Binder design against a VHS domain from Rodentolepis nana

The binder covers a mostly helical surface of the target, where leucines and isoleucines lie among charged and polar side chains. The target is a VHS domain-containing protein from Rodentolepis nana, and the sequence may represent only one domain.

Target sequence: MEICDALGETDEGPRDAIRAIRKRLTSSAGKDHISIWYTLILIEACLKNCGRRFQAQVANRDFLHDLIKVLLPKHNPPIQLQTKILYMIKVRFPIFF

Starting minibinder, 91 residues: MSKRAFAKIRASAFSGDDDEDEDLDSWIYYLLYAIRALRRNYEGSENASLYDEFEEAVDEFLDSSDPEEKLKLLRKVDSLADKILSALEKQ

Predicted complex (target, then binder):
């Protein structure tokens, strides 16, 4: 809870963490979908346990755009990963933009 | 259809006056994209009508200018997305 509170209070900490997460998603797409899966579970845990300010910084257009890039047909994403991404968009990232 | 959806997101992005409305349209377009990706895995399945209903509801939501109707359609889109997710969990 302490790290979630710190991430939710300033823009710099969450922004750096989000940048690192986005880099992992883009570099792993089509190559290491297990790493993407684990990364999404970590993000989901942070979204559930952190305040709305952190949610707004994670759930934005740039991040969602990176999630959609994982779904590109050339990456041949497993159905389980596609389902997780749909769940994240629908449940974890609703209307917070 | 996805080009049209992205064009609407681009058109909304130039607006500075109603960020909440723009964010909702963006969320709807990304939700649609993700569901279309999943639909490719289930073409010809018995669930095809559910995907059709979802896409139709999204189109109606985006084309409506009546706030009360848009809210009703948003609830319909949300409900249909839940049904799609539930069907996927049963697989």
């Amino acid at each position: 809870m302490e790290i979630c509170d710190a991430l939710g209070e300033t823009d710099e900490g969450p922004r750096d963490a989000i940048r690192a997460i986005r880099k992992r998603l883009t570099s792993s797409a089509g190559k290491d979908h297990i790493s993407i899966w684990y990364t999404l579970i970590l993000i989901e845990a942070c979204l559930k346990n952190c305040g709305r300010r952190f949610q707004a910084q994670v759930a934005n257009r740039d991040f969602l755009h990176d999630l959609i890039k994982v779904l590109l047909p050339k990456h041949n994403p497993p159905i389980q990963l596609q389902t997780k991404i749909l769940y994240m968009i629908k449940v974890r990232f609703p209307i917070f933009f | 259809m996805s080009k049209r959806a992205f064009a609407k997101i681009r058109a909304s992005a130039f607006s500075g006056d109603d960020d909440e409305d723009e964010d909702l349209d963006s969320w709807i377009y990304y939700l649609l994209y993700a569901i279309r990706a999943l639909r490719r895995n289930y073409e010809g399945s018995e669930n095809a009508s559910l995907y059709d209903e979802f896409e139709e509801a999204v189109d109606e939501f985006l084309d409506s200018s009546d706030p009360e109707e848009k809210l009703k359609l948003l609830r319909k889109v949300d409900s249909l997305a839940d049904k799609i997710l539930s069907a996927l969990e049963k697989q």

All structures and binding changes here come from a computational model judging predicted interfaces, and none is measured. Each trial swaps binder residues in the running best, which at first is the starting design.

1. Problem: In binder helix 2, A34 rests against target L86, while in helix 4, D78 forms a salt bridge with target K90. What do A34->V and D78->E do together?

Solution: Predicted binding is far weaker, and the variant has no reliable placement on the target. Glutamate keeps the charge, so crowding by the branched valine is the likelier cause, though the pair cannot be separated.

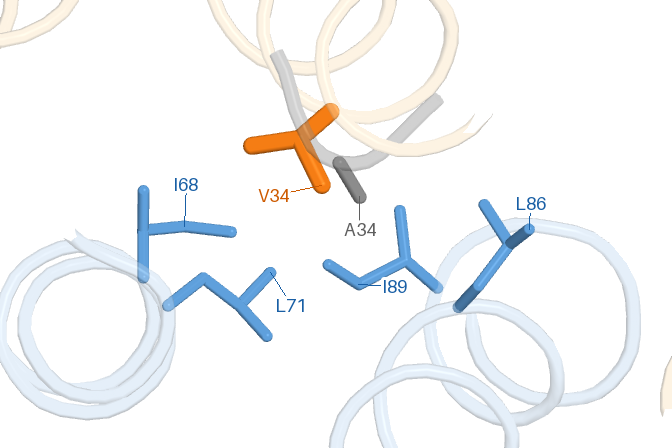
The A34->V swap near target I68, L71, L86 and I89, with the old side chain gray, the new one orange and target residues blue. Throughout, dashed lines are the polar contacts of just the one model drawn; some don't hold up in repeat predictions, and the text doesn't count them.

2. Problem: Binder L38, in helix 2, touches target Q82, T83 and L86. How does L38->V fare?

Solution: It ranks about level and is not kept. Valine reaches only Q82, and the binder also loses contacts with target I89 and F97. A shorter hydrophobic side chain seems tolerable, though the contacts do not explain why these losses cost so little.

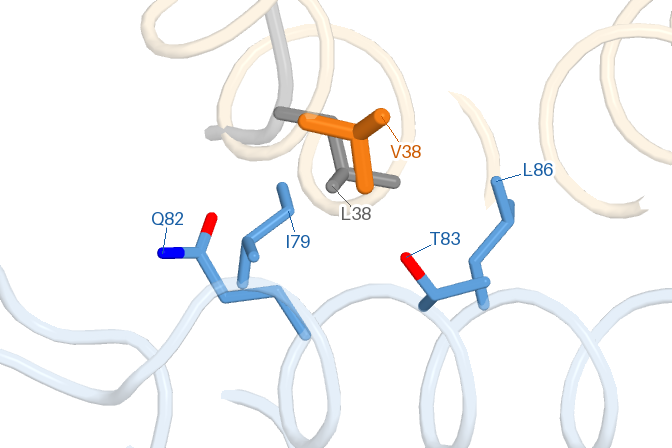
L38->V beside target I79, Q82, T83 and L86.

3. Problem: Binder E22, in helix 2, pairs with target R61, and L85, in helix 4, lies against target L86, Y87 and K90. What follows from E22->R with L85->A?

Solution: The modelled interaction gets much weaker. The binder shifts, R22 finds no lasting partner, and A85 only grazes target L86. Reversing a charge beside an arginine and removing hydrophobic bulk could each be responsible.

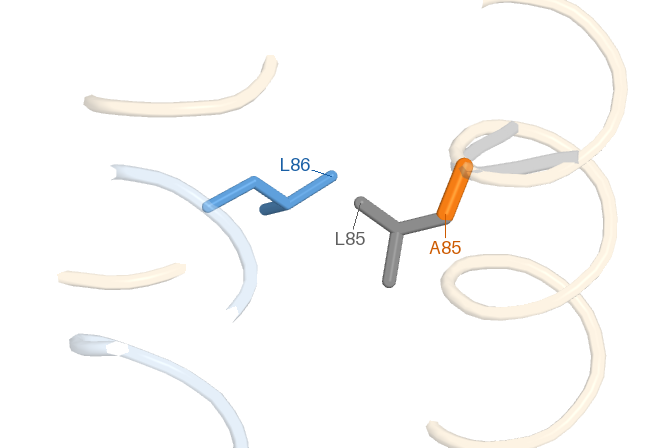
L85->A beside target L86, with the old binder overlaid on the new pose.

4. Problem: Binder K8, in helix 1, has no stable target contact. D23, in helix 2, forms a salt bridge with target R61 and touches target F97. What is the effect of K8->F and D23->K?

Solution: The pair is predicted to boost binding and becomes the running best. F8 meets target F97, which K23 only brushes. The binder repositions: its L38 reaches target L71, its N41 hydrogen-bonds to that residue's backbone, and its R40 meets target P73. Some contacts with target T83, L86 and I89 are lost. Aromatic packing or the new seating may help, but neither swap can be credited alone.

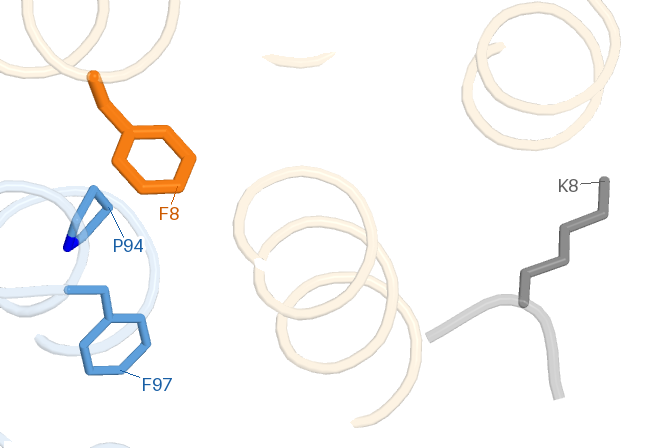
K8->F near target P94 and F97, with the old binder overlaid on the new pose.

5. Problem: Binder K23 skims target F97, and L31, also in helix 2, sits against target I89 and K90. Where do K23->R and L31->A leave the design?

Solution: It ranks far lower, with no dependable binding pose. Arginine preserves the charge, so losing the leucine's fit is the more plausible cause, although it is not tested alone.

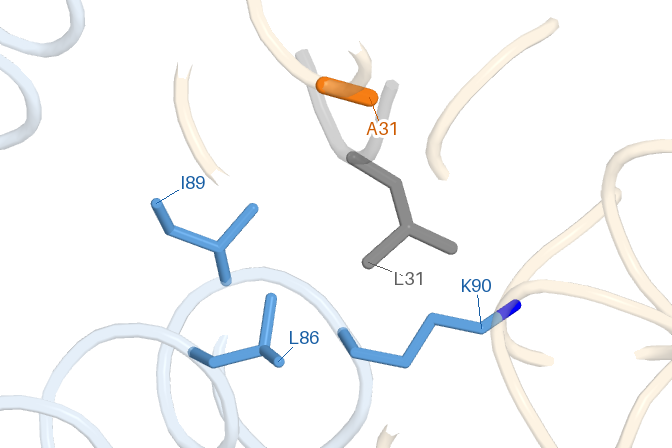
L31->A beside target L86, I89 and K90.

6. Problem: Binder Y30, in helix 2, now leans on target R61 and L64. What does Y30->D change?

Solution: Predicted binding is stronger, and this becomes the running best. D30 forms a salt bridge with target R61, and binder W27 gains a hydrogen bond to the backbone of target K90. Aspartate complements the arginine's charge, but shedding the bulky ring may itself let the helix settle.

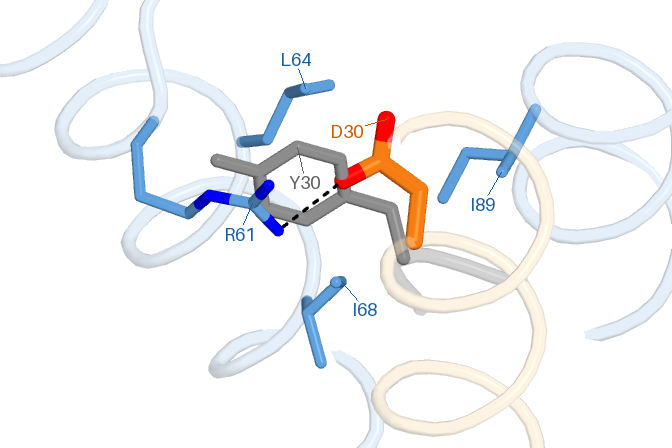
Y30->D among target R61, L64, I68 and I89.

7. Problem: Binder R10, in helix 1, makes no consistent target contact, while A34 now touches target I68. How do R10->M and A34->Y perform?

Solution: The modelled interaction becomes far weaker, and no trustworthy complex emerges. Tyrosine probably cannot fit where alanine does, though an effect of M10 on the binder's fold remains possible.

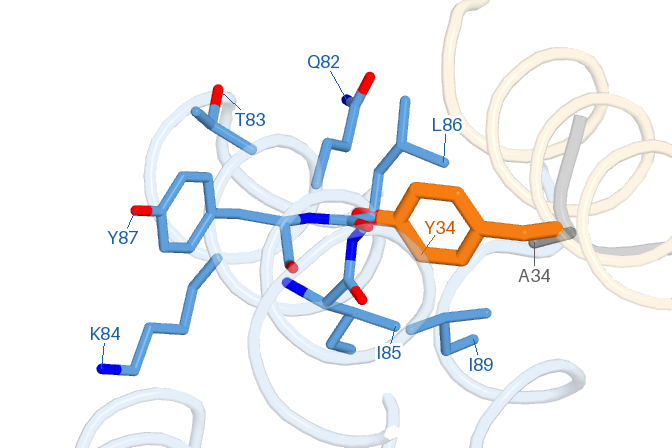
A34->Y near target Q82, T83, I85, L86 and I89.

8. Problem: Binder D30 holds a salt bridge with target R61. What happens with D30->V?

Solution: Predicted binding is essentially unchanged, so D30 stays. V30 nestles against target L64 and I89, and binder L31 also reaches I89. Binder W27 trades its hydrogen bond for packing on target K90. The salt bridge is evidently replaceable, perhaps because either compact side chain suits this boundary between charged and hydrophobic surface.

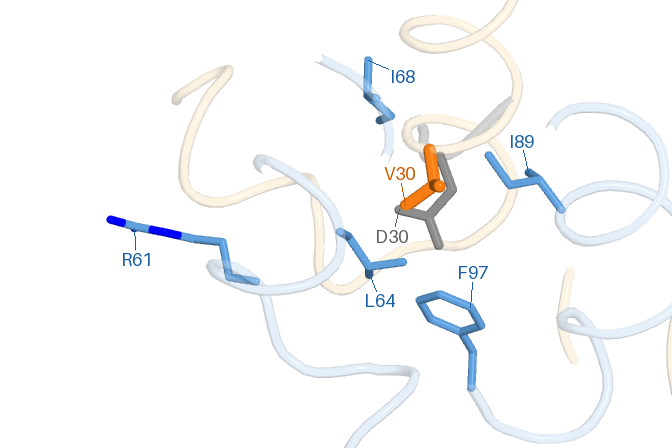
D30->V among target R61, L64, I68, I89 and F97.

9. Problem: Binder A34 contacts target I68 through its lone methyl group. What does A34->M do by itself?

Solution: It is predicted to diminish binding sharply, leaving the binder without a convincing pose. Methionine is flexible and hydrophobic like the nearby target residues, so the likely obstacle is lack of room.

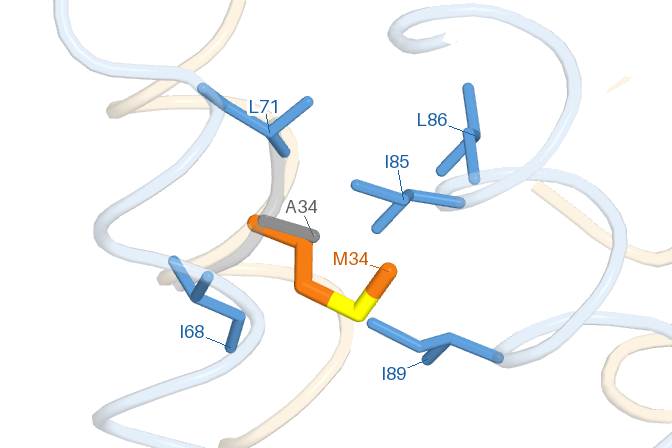
A34->M among target I68, L71, I85, L86 and I89.

10. Problem: Binder L38 touches target L71, Q82 and L86, and binder L85 touches target L86 and Y87. What comes of L38->S with L85->A?

Solution: The variant ranks much lower and cannot be placed with confidence. Both swaps strip hydrophobic cover from target L86, a plausible cause. L85->A has now appeared in two weaker designs, but never alone.

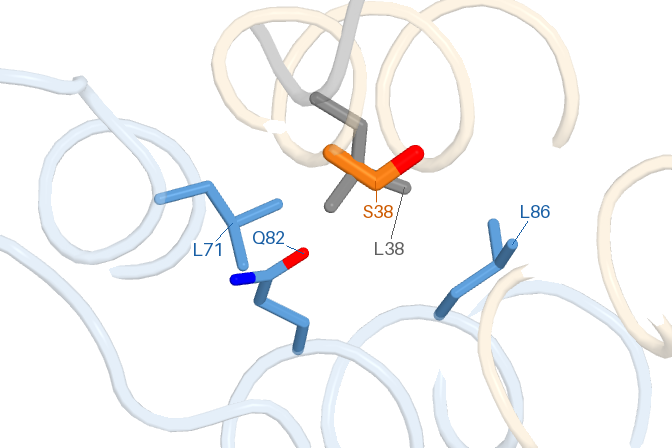
L38->S beside target L71, Q82 and L86.

11. Problem: Binder R40, late in helix 2, lies along target loop residue L72 and neighboring P73. How does R40->L compare?

Solution: The modelled interaction holds about steady, and the swap is not adopted. Leucine retains only the P73 contact. Arginine's hydrocarbon stem may be all this spot uses, with its charge mattering little.

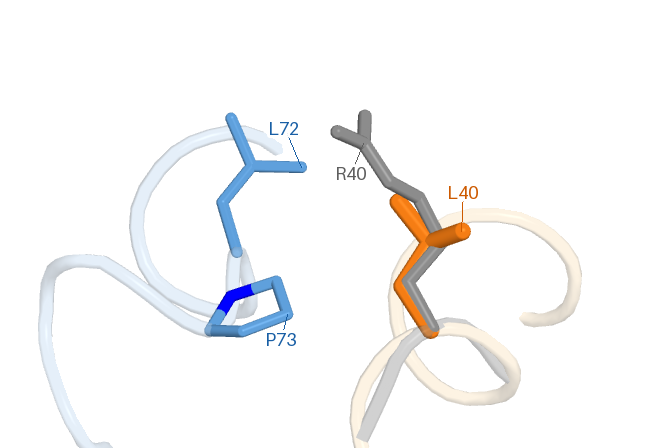
R40->L beside target L72 and P73.

12. Problem: Binder L31 rests on target K90. What is the result of L31->I?

Solution: Predicted binding is much weaker. I31 still touches target K90, so the contacts do not explain the drop. Isoleucine has the same size but branches nearer the backbone, which may disturb the helix or its fit.

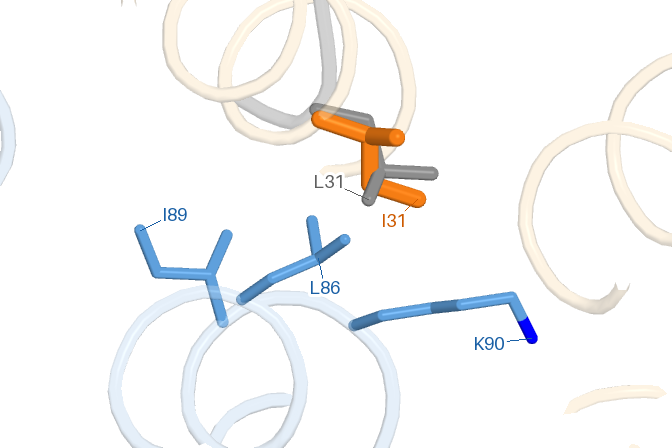
L31->I beside target L86, I89 and K90.

13. Problem: Binder Y33, in helix 2, now makes only glancing contact with target R61 and I68. Where does Y33->M rank?

Solution: It ranks roughly the same and is set aside. M33 brushes target I68, and binder A37 picks up target L71. The aromatic ring apparently contributes little in this pose.

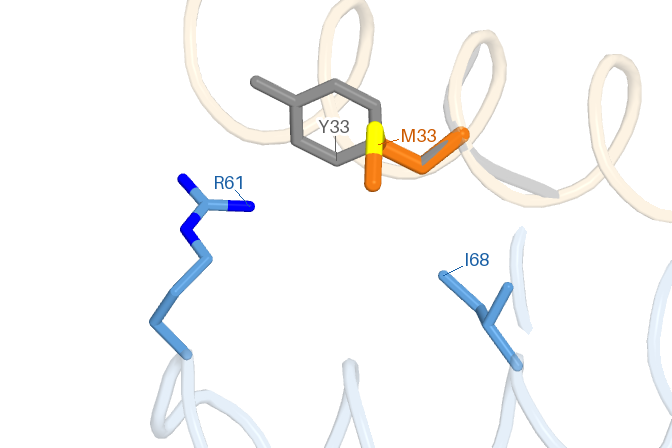
Y33->M beside target R61 and I68.

14. Problem: Binder L38 sits among target L71, Q82 and L86. What does L38->Y bring?

Solution: The modelled interaction gets far weaker, with no credible docking position. Given that valine was tolerated in the starting design, this site probably accepts modest aliphatic groups but lacks space for a ring and its hydroxyl.

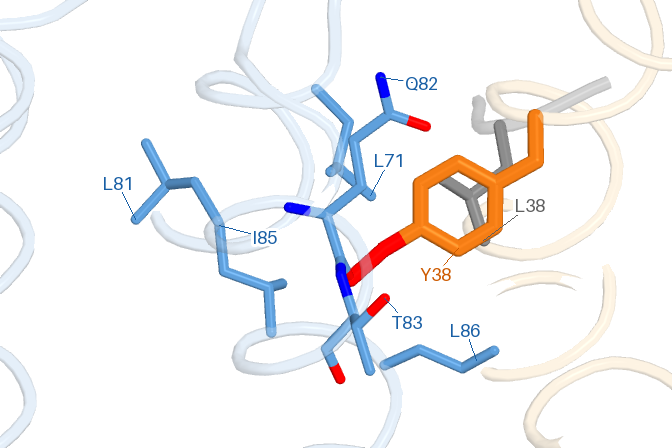
L38->Y among target L71, L81, Q82, T83, I85 and L86.

15. Problem: Binder F6, in helix 1, has no persistent target contact, and A34 touches target I68. How do F6->Y and A34->S fare?

Solution: Together they are predicted to diminish binding greatly, and the pose becomes uncertain. Serine is only slightly larger than alanine, but its hydroxyl may suit these hydrophobic surroundings poorly. Y6 could also unsettle the binder's fold.

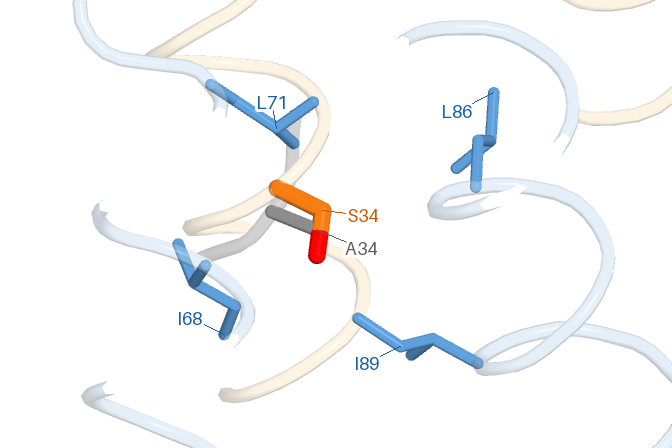
A34->S among target I68, L71, L86 and I89.

16. Problem: Binder A34 meets target I68, and binder R40 meets target L72 and P73. What follows from A34->N and R40->F?

Solution: The design ranks far lower and has no well-defined pose. Position 40 accepted leucine, whereas every variant replacing A34 has dropped steeply. That points to the larger, polar asparagine, without clearing phenylalanine.

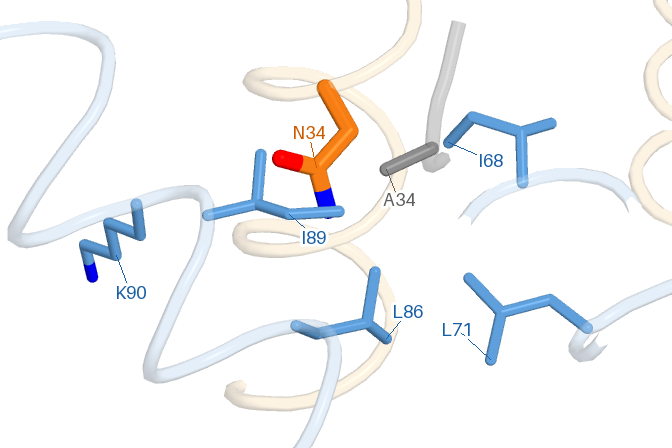
A34->N among target I68, L71, L86, I89 and K90.

The best design overall comes from trial 6. It carries K8->F, D23->K and Y30->D, and its predicted binding is far stronger than the starting design's, with a confidently modelled interface. In this model, binder K23 hydrogen-bonds to the backbone of target F97, while F8 shows no steady contact, leaving its role uncertain.

Final sequence: MSKRAFAFIRASAFSGDDDEDEKLDSWIYDLLYAIRALRRNYEGSENASLYDEFEEAVDEFLDSSDPEEKLKLLRKVDSLADKILSALEKQ

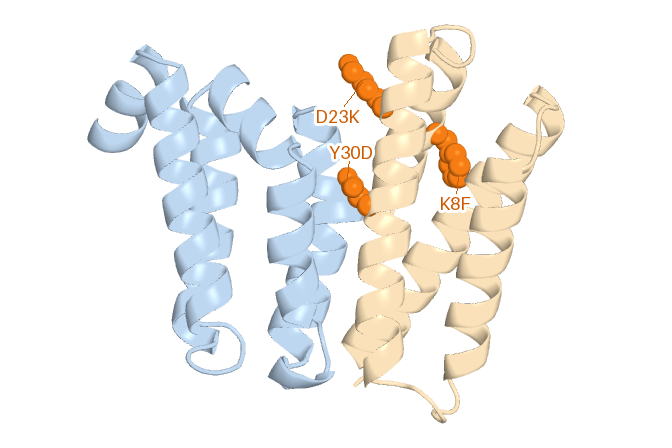
The whole final complex, with the target pale blue, the binder pale orange and side chains that differ from the start as orange spheres.

The predictions favor a binder that lays helix 2 closely across the target's hydrophobic patch, supported by helix 4. They prefer alanine at binder position 34 against target I68, leucine at 31 against target K90, and a modest aliphatic residue at 38 by target L71, Q82 and L86. Binder L85 covers target L86 and Y87 and seems worth retaining, though the evidence comes from paired swaps. Position 30 favors a compact side chain, either aspartate for target R61 or valine for target L64 and I89.

Around this core, binder D78 and D82 pair with target K90, while binder W27 and N41 hydrogen-bond to the target's backbone, although none was tested alone. Positions 33 and 40 tolerate methionine and leucine, respectively. The predictions argue against larger or polar residues at 34, isoleucine at 31, tyrosine at 38, and shrinking the leucines at 38 and 85 together.